User: The target is an acyltransferase from Pseudomonadota: TNVRHADVSLGKQVIVGSGSVILPGIKLYDGAAIGALSMVTKNCDAFGVYLGAPAKKIKERKRDLLNLELEIKN

The starting binder is a nanobody: DVQLVESGGGLVQPGGSLRLSCAASGDISNILADGWYRQAPGKQRELVATIYSDGSIQYADSVKGRFTISRDNAKNTVYLQMNSLRPEDTAVYYCNAFKRLSDYLEYMYWGQGTLVTVSS

Predicted starting complex, target first:
């Protein structure tokens, strides 16, 4: 069976905590952070902080994370 | 840093009850969620219950209706009341604090664990 549309997609600066499960087809947008041992059943918003099984958005990280990454690379 | 100390584990018969406590100390600011996890021999550690900073609560399906998580903010202590215990609840129980360290970083702090054995 072809399952290419079931792939997990990770944006830049995404953190996935140890032991977490991400269901097929889920997108984690830039800057999303997932705590350990979570089960991600829906797409995670950019810069969202998630935890739980199923994962729940708790908080947002600052959106200038991508700009900080560019500064570090320079 | 956050230090977490669990207590209240022990040996109990099926159908019995135990209450676990998790005392938090150190820099306990900006905790986003407190939780209980467990690890049975030969199995992966799994979520049992979480209480989020907004007061909402989540339980694993396997414990819903039998276990209750609560938090005493004055004592910085999280409890897990476990009723109607079954042999399959036997595990080391770990408390956990999910803390925002900065605008860009979160961290999971873990206790050392307390053993719960449910056996005839």

Where do they meet?

Model: The nanobody's CDR2 lies against target Leu51, Lys56 and Ile58. CDR3 covers a hydrophobic patch around target Val49 and reaches the charged stretch from Lys59 to Asp64. CDR1 touches target Ile58 and Lys59, while framework residues surround target Leu37. Numbering is sequential along each chain. Structures and binding outcomes alike are computer predictions, not measurements.

Each variant is built on and compared with the reference, the best design so far.

User: In CDR2, Tyr52 hydrogen-bonds to target Leu51's backbone and rests on Lys56 and Ile58, which binder Ser53 grazes. What does Y52L/S53A do to binding?

Model: Predicted binding is reduced. No reliable pose emerges, so a poorer fit of leucine is only a guess.

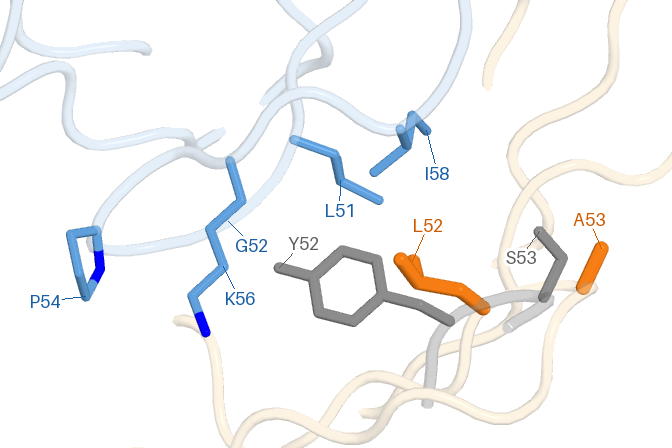
Y52L/S53A near target Leu51, Lys56 and Ile58, with old side chains gray, new ones orange and target residues blue. Throughout, dashed lines are the polar contacts of just the one model drawn; only those that persist from model to model count as bonds in the text.

User: Binder Ser56 hydrogen-bonds to target Lys56, and CDR3's Tyr104 to target Arg61 and Asp64. Is S56P/Y104F bad news?

Model: Yes, predicted binding suffers. The pose is uncertain, but both changes remove a hydroxyl, which may cost hydrogen bonds.

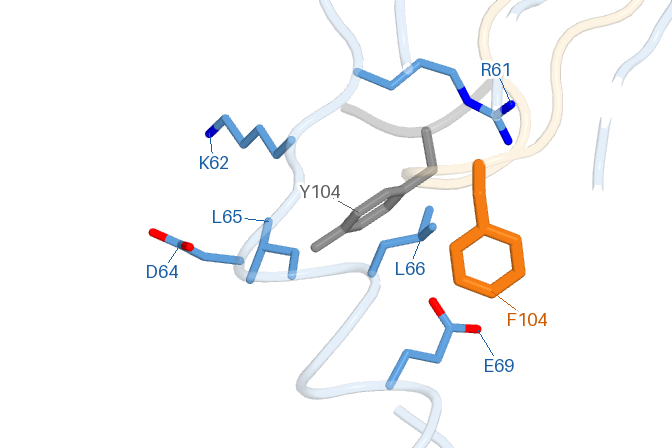
Y104F near target Arg61, Lys62, Asp64 and Leu65.

User: Does Y52P/S56N, changing two CDR2 residues that touch target Lys56, enhance binding?

Model: No, modelled binding is diminished, with no dependable placement. Proline restricts the backbone and might distort CDR2, though asparagine could also contribute.

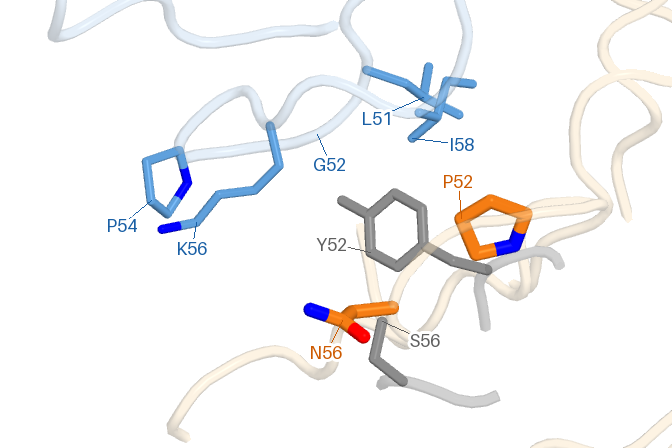
Y52P/S56N beside target Leu51, Pro54 and Lys56.

User: Binder Gln58 hydrogen-bonds to the backbone of target Ala53 and Pro54, and binder Glu106 touches target Val49. Does Q58N/E106D tighten or loosen the complex?

Model: It loosens the modelled complex and leaves the geometry unclear. Both side chains shorten by one carbon, so either might fall short of its partner.

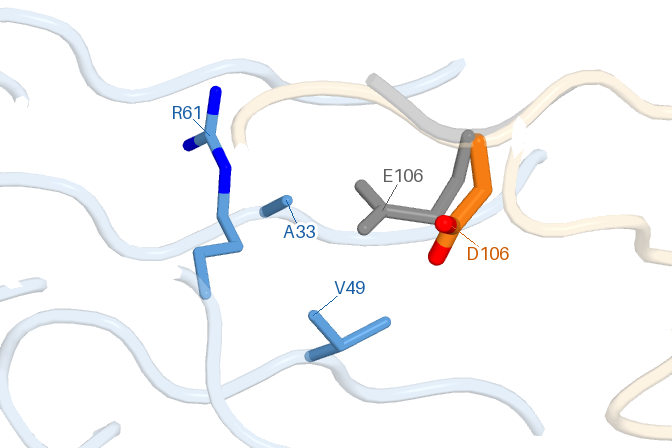
E106D overlaid on the reference pose, near target Val49 and Arg61.

User: CDR3's Asp103 holds target Lys62 through a salt bridge and a backbone hydrogen bond. How does D103Q/E106L fare, also replacing the glutamate beside target Val49?

Model: It fares worse in the prediction, without a trustworthy pose. Removing two negative charges plausibly suits this lysine- and arginine-rich stretch poorly.

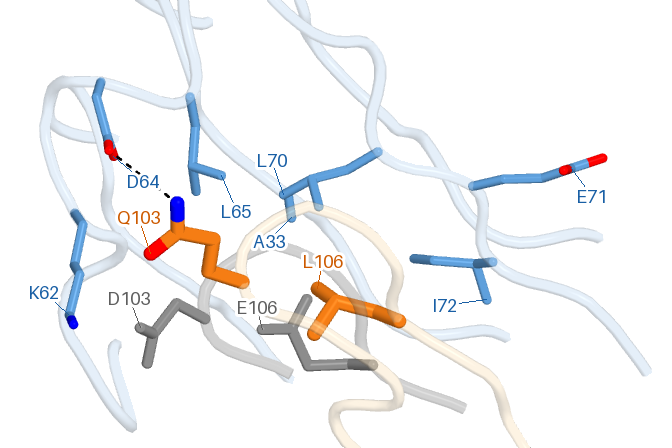
D103Q/E106L with target Lys62, Asp64 and Leu70.

User: CDR1's Leu32 leans on target Ile58 and Lys59, and CDR2's Thr50 brushes target Leu51. What follows from L32F/T50V?

Model: Weaker predicted binding. Phenylalanine may be too bulky here, but there are no reliable contacts to confirm that.

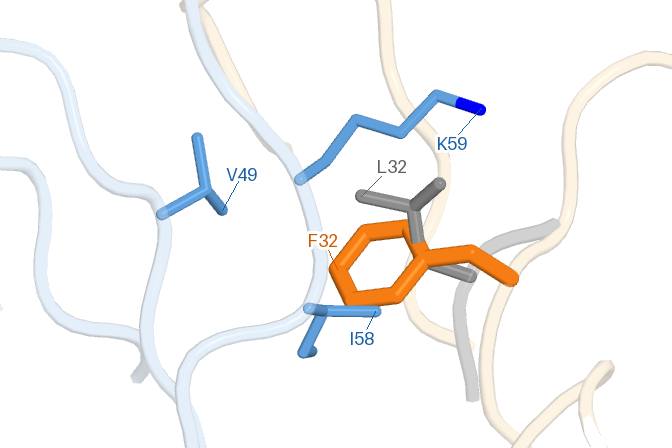
L32F overlaid on the reference pose, beside target Ile58 and Lys59.

User: Y52M/R100Y replaces the tyrosine over target Lys56 and Ile58, plus CDR3's Arg100, which touches target Lys59 and hydrogen-bonds to Glu60's backbone. Does it hurt?

Model: No, the prediction is about neutral, and the reference stays. Methionine still covers target Lys56 and Ile58, and the new tyrosine meets Lys59. Both old hydrogen bonds disappear, suggesting they are dispensable when packing survives.

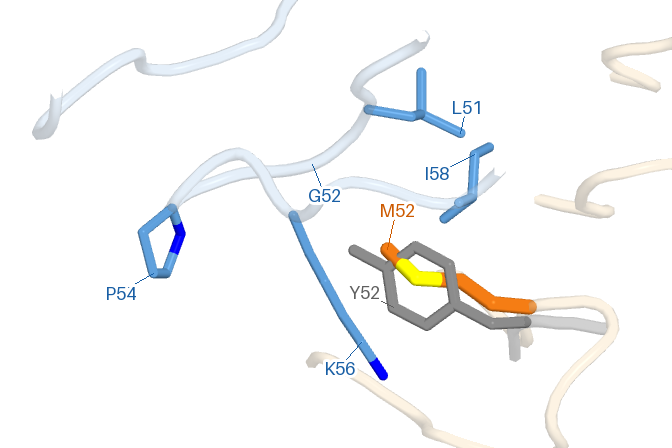
Y52M against target Lys56 and Ile58.

User: Binder Asp54 and Asp103 form salt bridges with target Lys56 and Lys62, respectively. Is binding enhanced by D54Y/D103S?

Model: No, it is predicted to diminish. No clear pose results, though neither replacement can offer those lysines a negative charge, a possible cause.

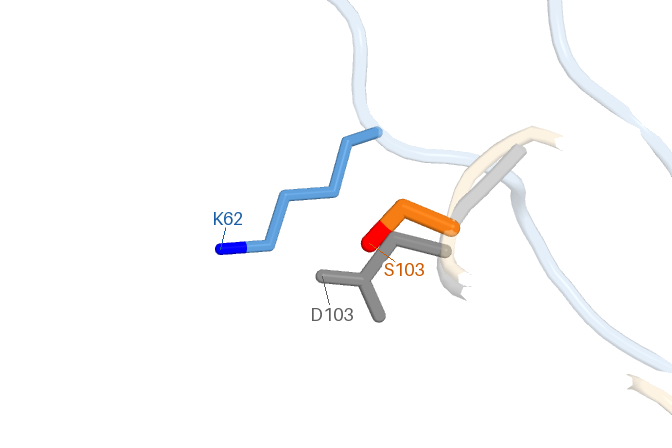
D103S overlaid on the reference pose, beside target Lys62.

User: CDR3's Phe98 sits on target Gly35, Val49, Leu51 and Ile58. Does S56A/F98W, which also removes the hydroxyl bonded to target Lys56, tighten or loosen things?

Model: The computed complex loosens, and its arrangement is uncertain. Tryptophan may crowd the patch, or the missing hydrogen bond may matter.

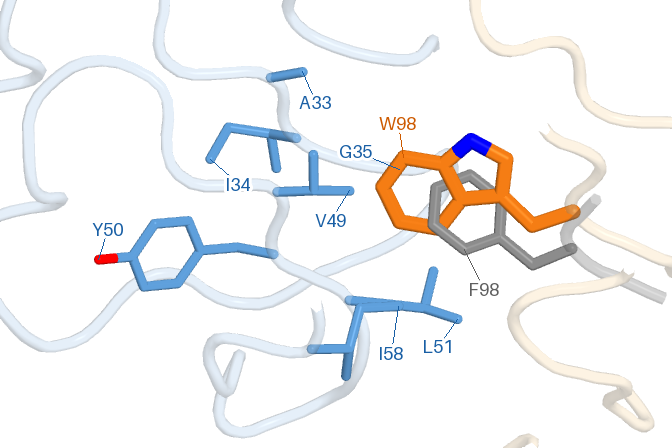
F98W among target Gly35, Val49, Leu51 and Ile58.

User: Y52F/F98I changes two aromatic residues touching target Leu51 and Ile58. How does it compare?

Model: It is predicted to fare worse, with no settled pose. Branched isoleucine might cover the patch less well than a flat ring.

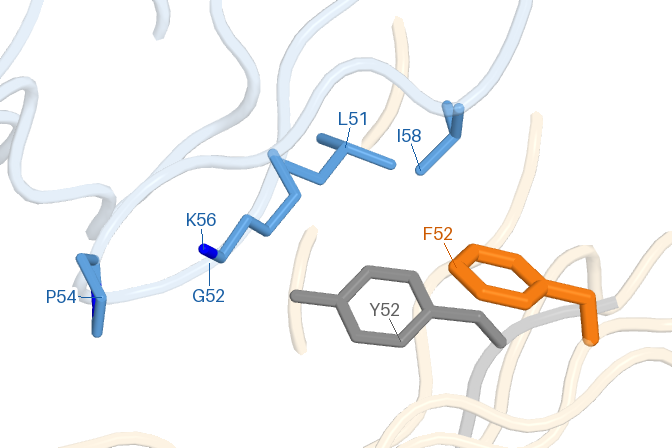
Y52F near target Leu51, Lys56 and Ile58.

User: Summarise the effect of Y52F/F98L at those same contacts.

Model: Reduced binding in the model, again without reliable geometry. Binder position 98 may need its ring, although both variants also carry Y52F.

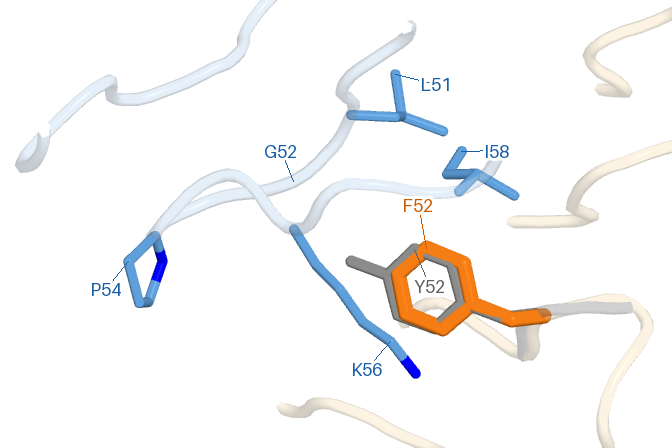
Y52F overlaid on the reference pose, near target Leu51 and Ile58.

User: Binder Arg100 contacts target Lys59 and Glu60, while CDR3's Tyr107 has no lasting partner. Is R100S/Y107R bad news?

Model: No, predicted binding rises greatly, and this becomes the reference. Binder Ser100 hydrogen-bonds to target Lys59, as do the backbones of binder Ser102 and Leu105. Binder Glu106 also closes against it, while Met108 leaves target Leu51. A small, neutral serine may let CDR3 wrap around the lysine. The new Arg107 makes no steady contact, but its contribution cannot be separated.

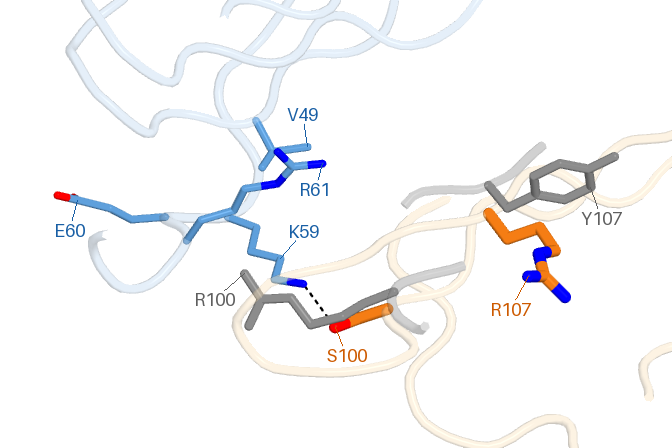
R100S/Y107R with target Lys59, Glu60 and Arg61.

User: Binder Asp103 pairs with target Lys62, and binder Tyr104 touches that lysine while its backbone bonds to target Arg61. Does D103K/Y104P enhance binding?

Model: No, computed binding falls. Proline keeps the backbone bond and meets target Leu65, but the new lysine finds no stable partner, and both backbone bonds to target Lys59 vanish. Charge repulsion or a stiffened loop could be responsible.

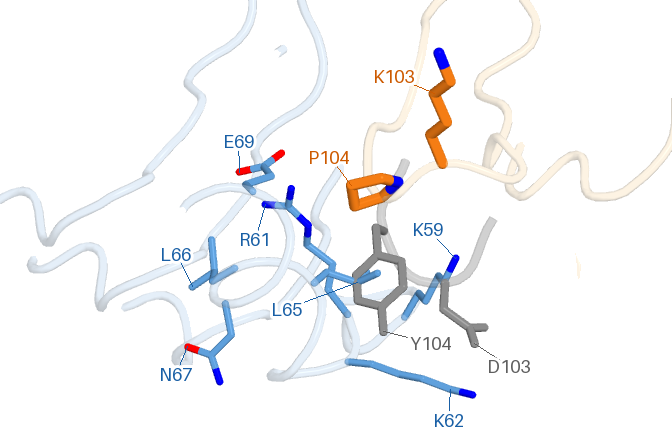
D103K/Y104P near target Arg61, Lys62 and Leu65.

User: S100P/Y104R replaces the serine bonded to target Lys59 and the tyrosine at target Arg61 and Lys62. Tighter or looser?

Model: Looser, in the model. Proline hardly reaches target Lys59, arginine rests on Leu65, and the backbone bonds to Lys59 and Arg61 disappear. Packing gained on target Ala53 and Leu51 apparently cannot compensate.

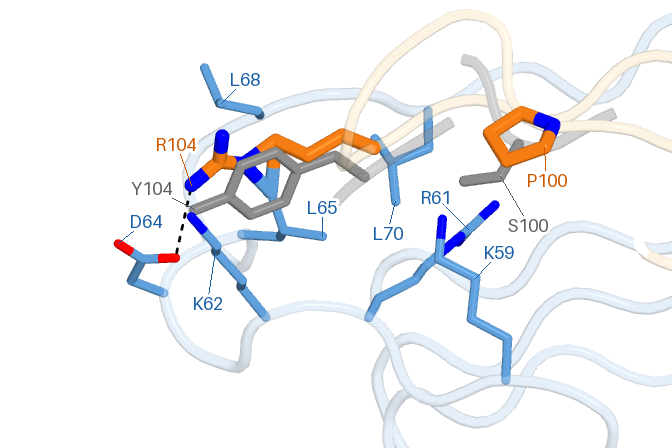
S100P/Y104R with target Lys59, Arg61 and Leu65.

User: Binder Leu32 touches target Ile58 and Lys59, and binder Leu105's backbone bonds to that lysine. How does L32N/L105D fare?

Model: Worse, by prediction. Asparagine keeps only target Ile58 and aspartate has no steady contact, although binder Met108 gains target Gly35 and Leu51. Loosening the hold on target Lys59 is again a plausible cost.

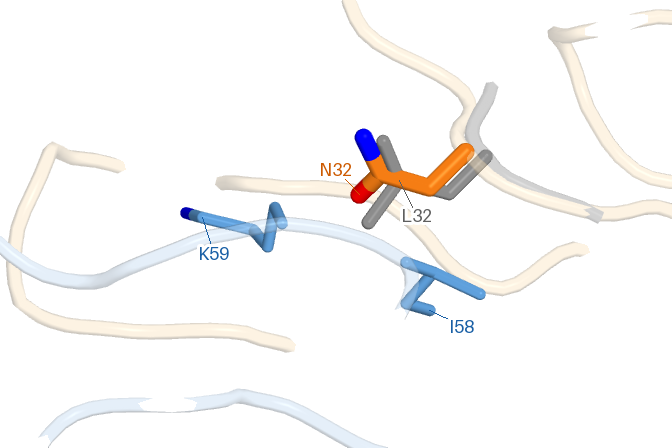
L32N beside target Ile58 and Lys59.

User: Binder Glu106 now touches target Val49 and forms salt bridges with Lys59 and Arg61, while binder Tyr52 still covers target Lys56 and Ile58. What is the consequence of Y52P/E106L?

Model: Greatly reduced predicted binding, with no credible pose. Leucine cannot form those salt bridges and proline may deform CDR2, so both loops could suffer.

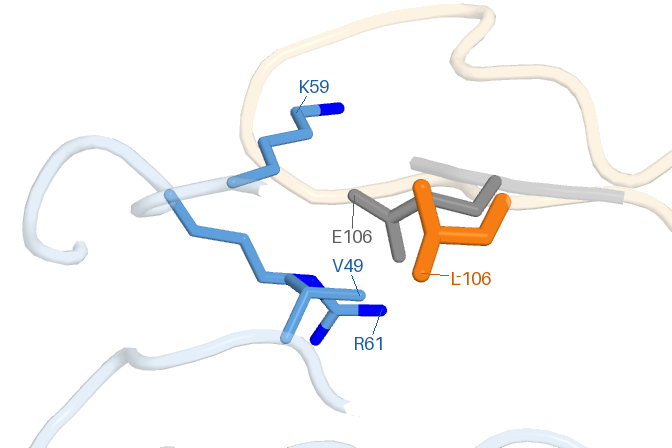
E106L overlaid on the reference pose, near target Val49, Lys59 and Arg61.

User: L105S/E106D shortens that same glutamate and replaces the leucine whose backbone bonds to target Lys59. Does binding suffer?

Model: No, predicted binding rises, making this the reference. Asp106 keeps both salt bridges and pairs its backbone with target Glu71 and Lys73, while binder Ser105 hydrogen-bonds to Glu71. Binder Tyr104 and Phe98 also reach the target's C-terminal segment. Engaging it seems to outweigh some lost contact with target Lys62.

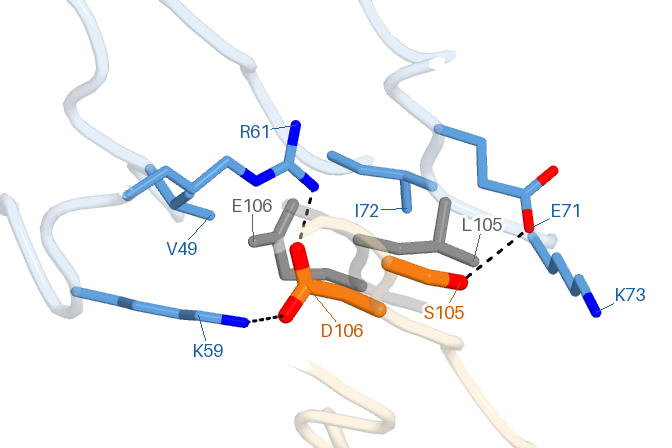
L105S/E106D with target Lys59, Arg61, Glu71 and Lys73.

User: Binder Tyr104 now lies against target Leu65, Leu68 and Leu70, pairing backbones with Glu71. Binder Tyr52 retains its bond to target Leu51. Is binding enhanced by Y52F/Y104K?

Model: Yes, it is enhanced in the model, and both changes carry forward. Phe52 loses the hydrogen bond but covers target Leu51, Lys56 and Ile58. Binder Lys104 forms a salt bridge with target Asp64, bonds to Leu66's backbone and pairs backbones with Glu69, which also becomes binder Ser105's partner. Binder Asp103 trades its salt bridge for a backbone bond to target Lys62. The new charge pair may help, though neither change is tested alone.

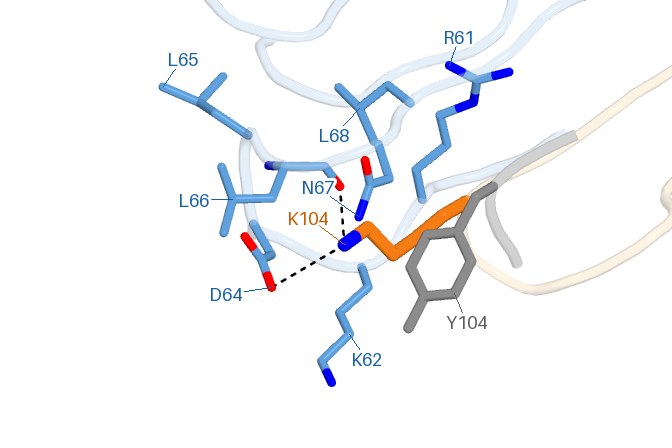
Y104K among target Lys62, Asp64, Leu66 and Leu68.

User: F98L/K104Y replaces the ring on target Val49, Leu51, Ile58 and Leu70, and the lysine paired with target Asp64. How does it fare?

Model: Far worse in the prediction. Leucine reaches only target Leu51 and Ile58. Tyrosine keeps the backbone pairing with target Glu69 but loses the salt bridge and the Leu66 bond. Thinner packing and lost polar contacts probably both contribute.

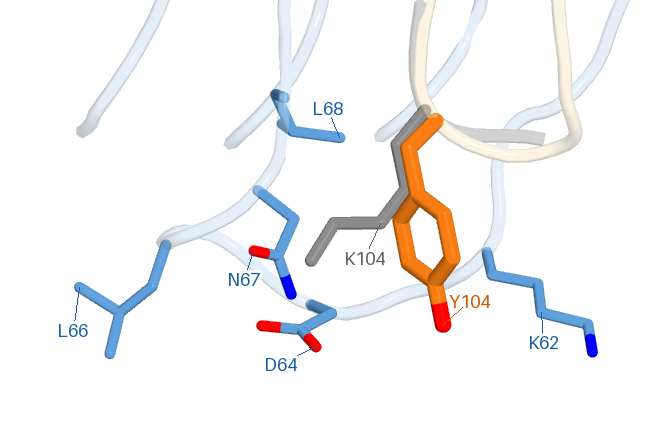
K104Y near target Lys62, Asp64 and Asn67.

User: Which design comes out best?

Model: The one carrying Y52F/R100S/Y104K/L105S/E106D/Y107R: DVQLVESGGGLVQPGGSLRLSCAASGDISNILADGWYRQAPGKQRELVATIFSDGSIQYADSVKGRFTISRDNAKNTVYLQMNSLRPEDTAVYYCNAFKSLSDKSDRMYWGQGTLVTVSS

It is predicted to bind far better than the start, with a confidently modelled interface.

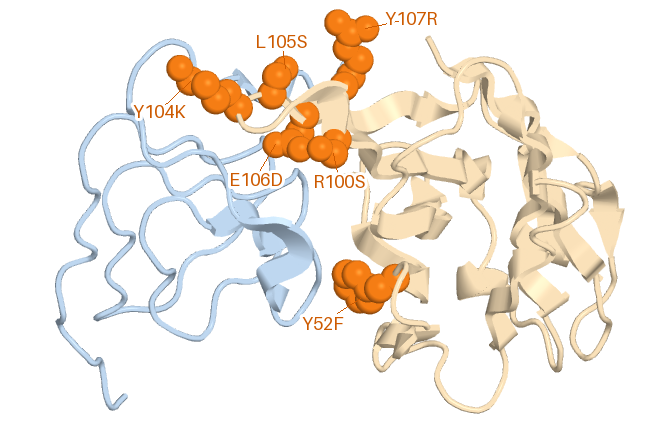
The whole final complex, target pale blue and binder pale orange, with side chains that differ from the start as orange spheres.

User: What does this target want from a binder?

Model: The predictions favor hydrophobic cover over target Val49, Leu51 and Ile58, supplied by binder Phe98, Phe52 and Leu32. Position 52 appears to need packing more than a hydroxyl. Binder Asp54 and Ser56 provide polar partners for target Lys56, while the framework covers target Leu37.

In CDR3, they favor a small polar residue at 100 and an acid at 106, holding target Lys59 and Arg61, with lysine at 104 facing target Asp64. Binder Ser105 bonds to target Glu69, binder Arg107 forms a salt bridge with target Glu71, and the loop's backbone pairs with that C-terminal segment.

They disfavor variants that replace binder Phe98, remove the acids at 54, 103 or 106, or put proline at 52, 56, 100 or 104. Because the changes come in pairs, each single-position preference remains an inference.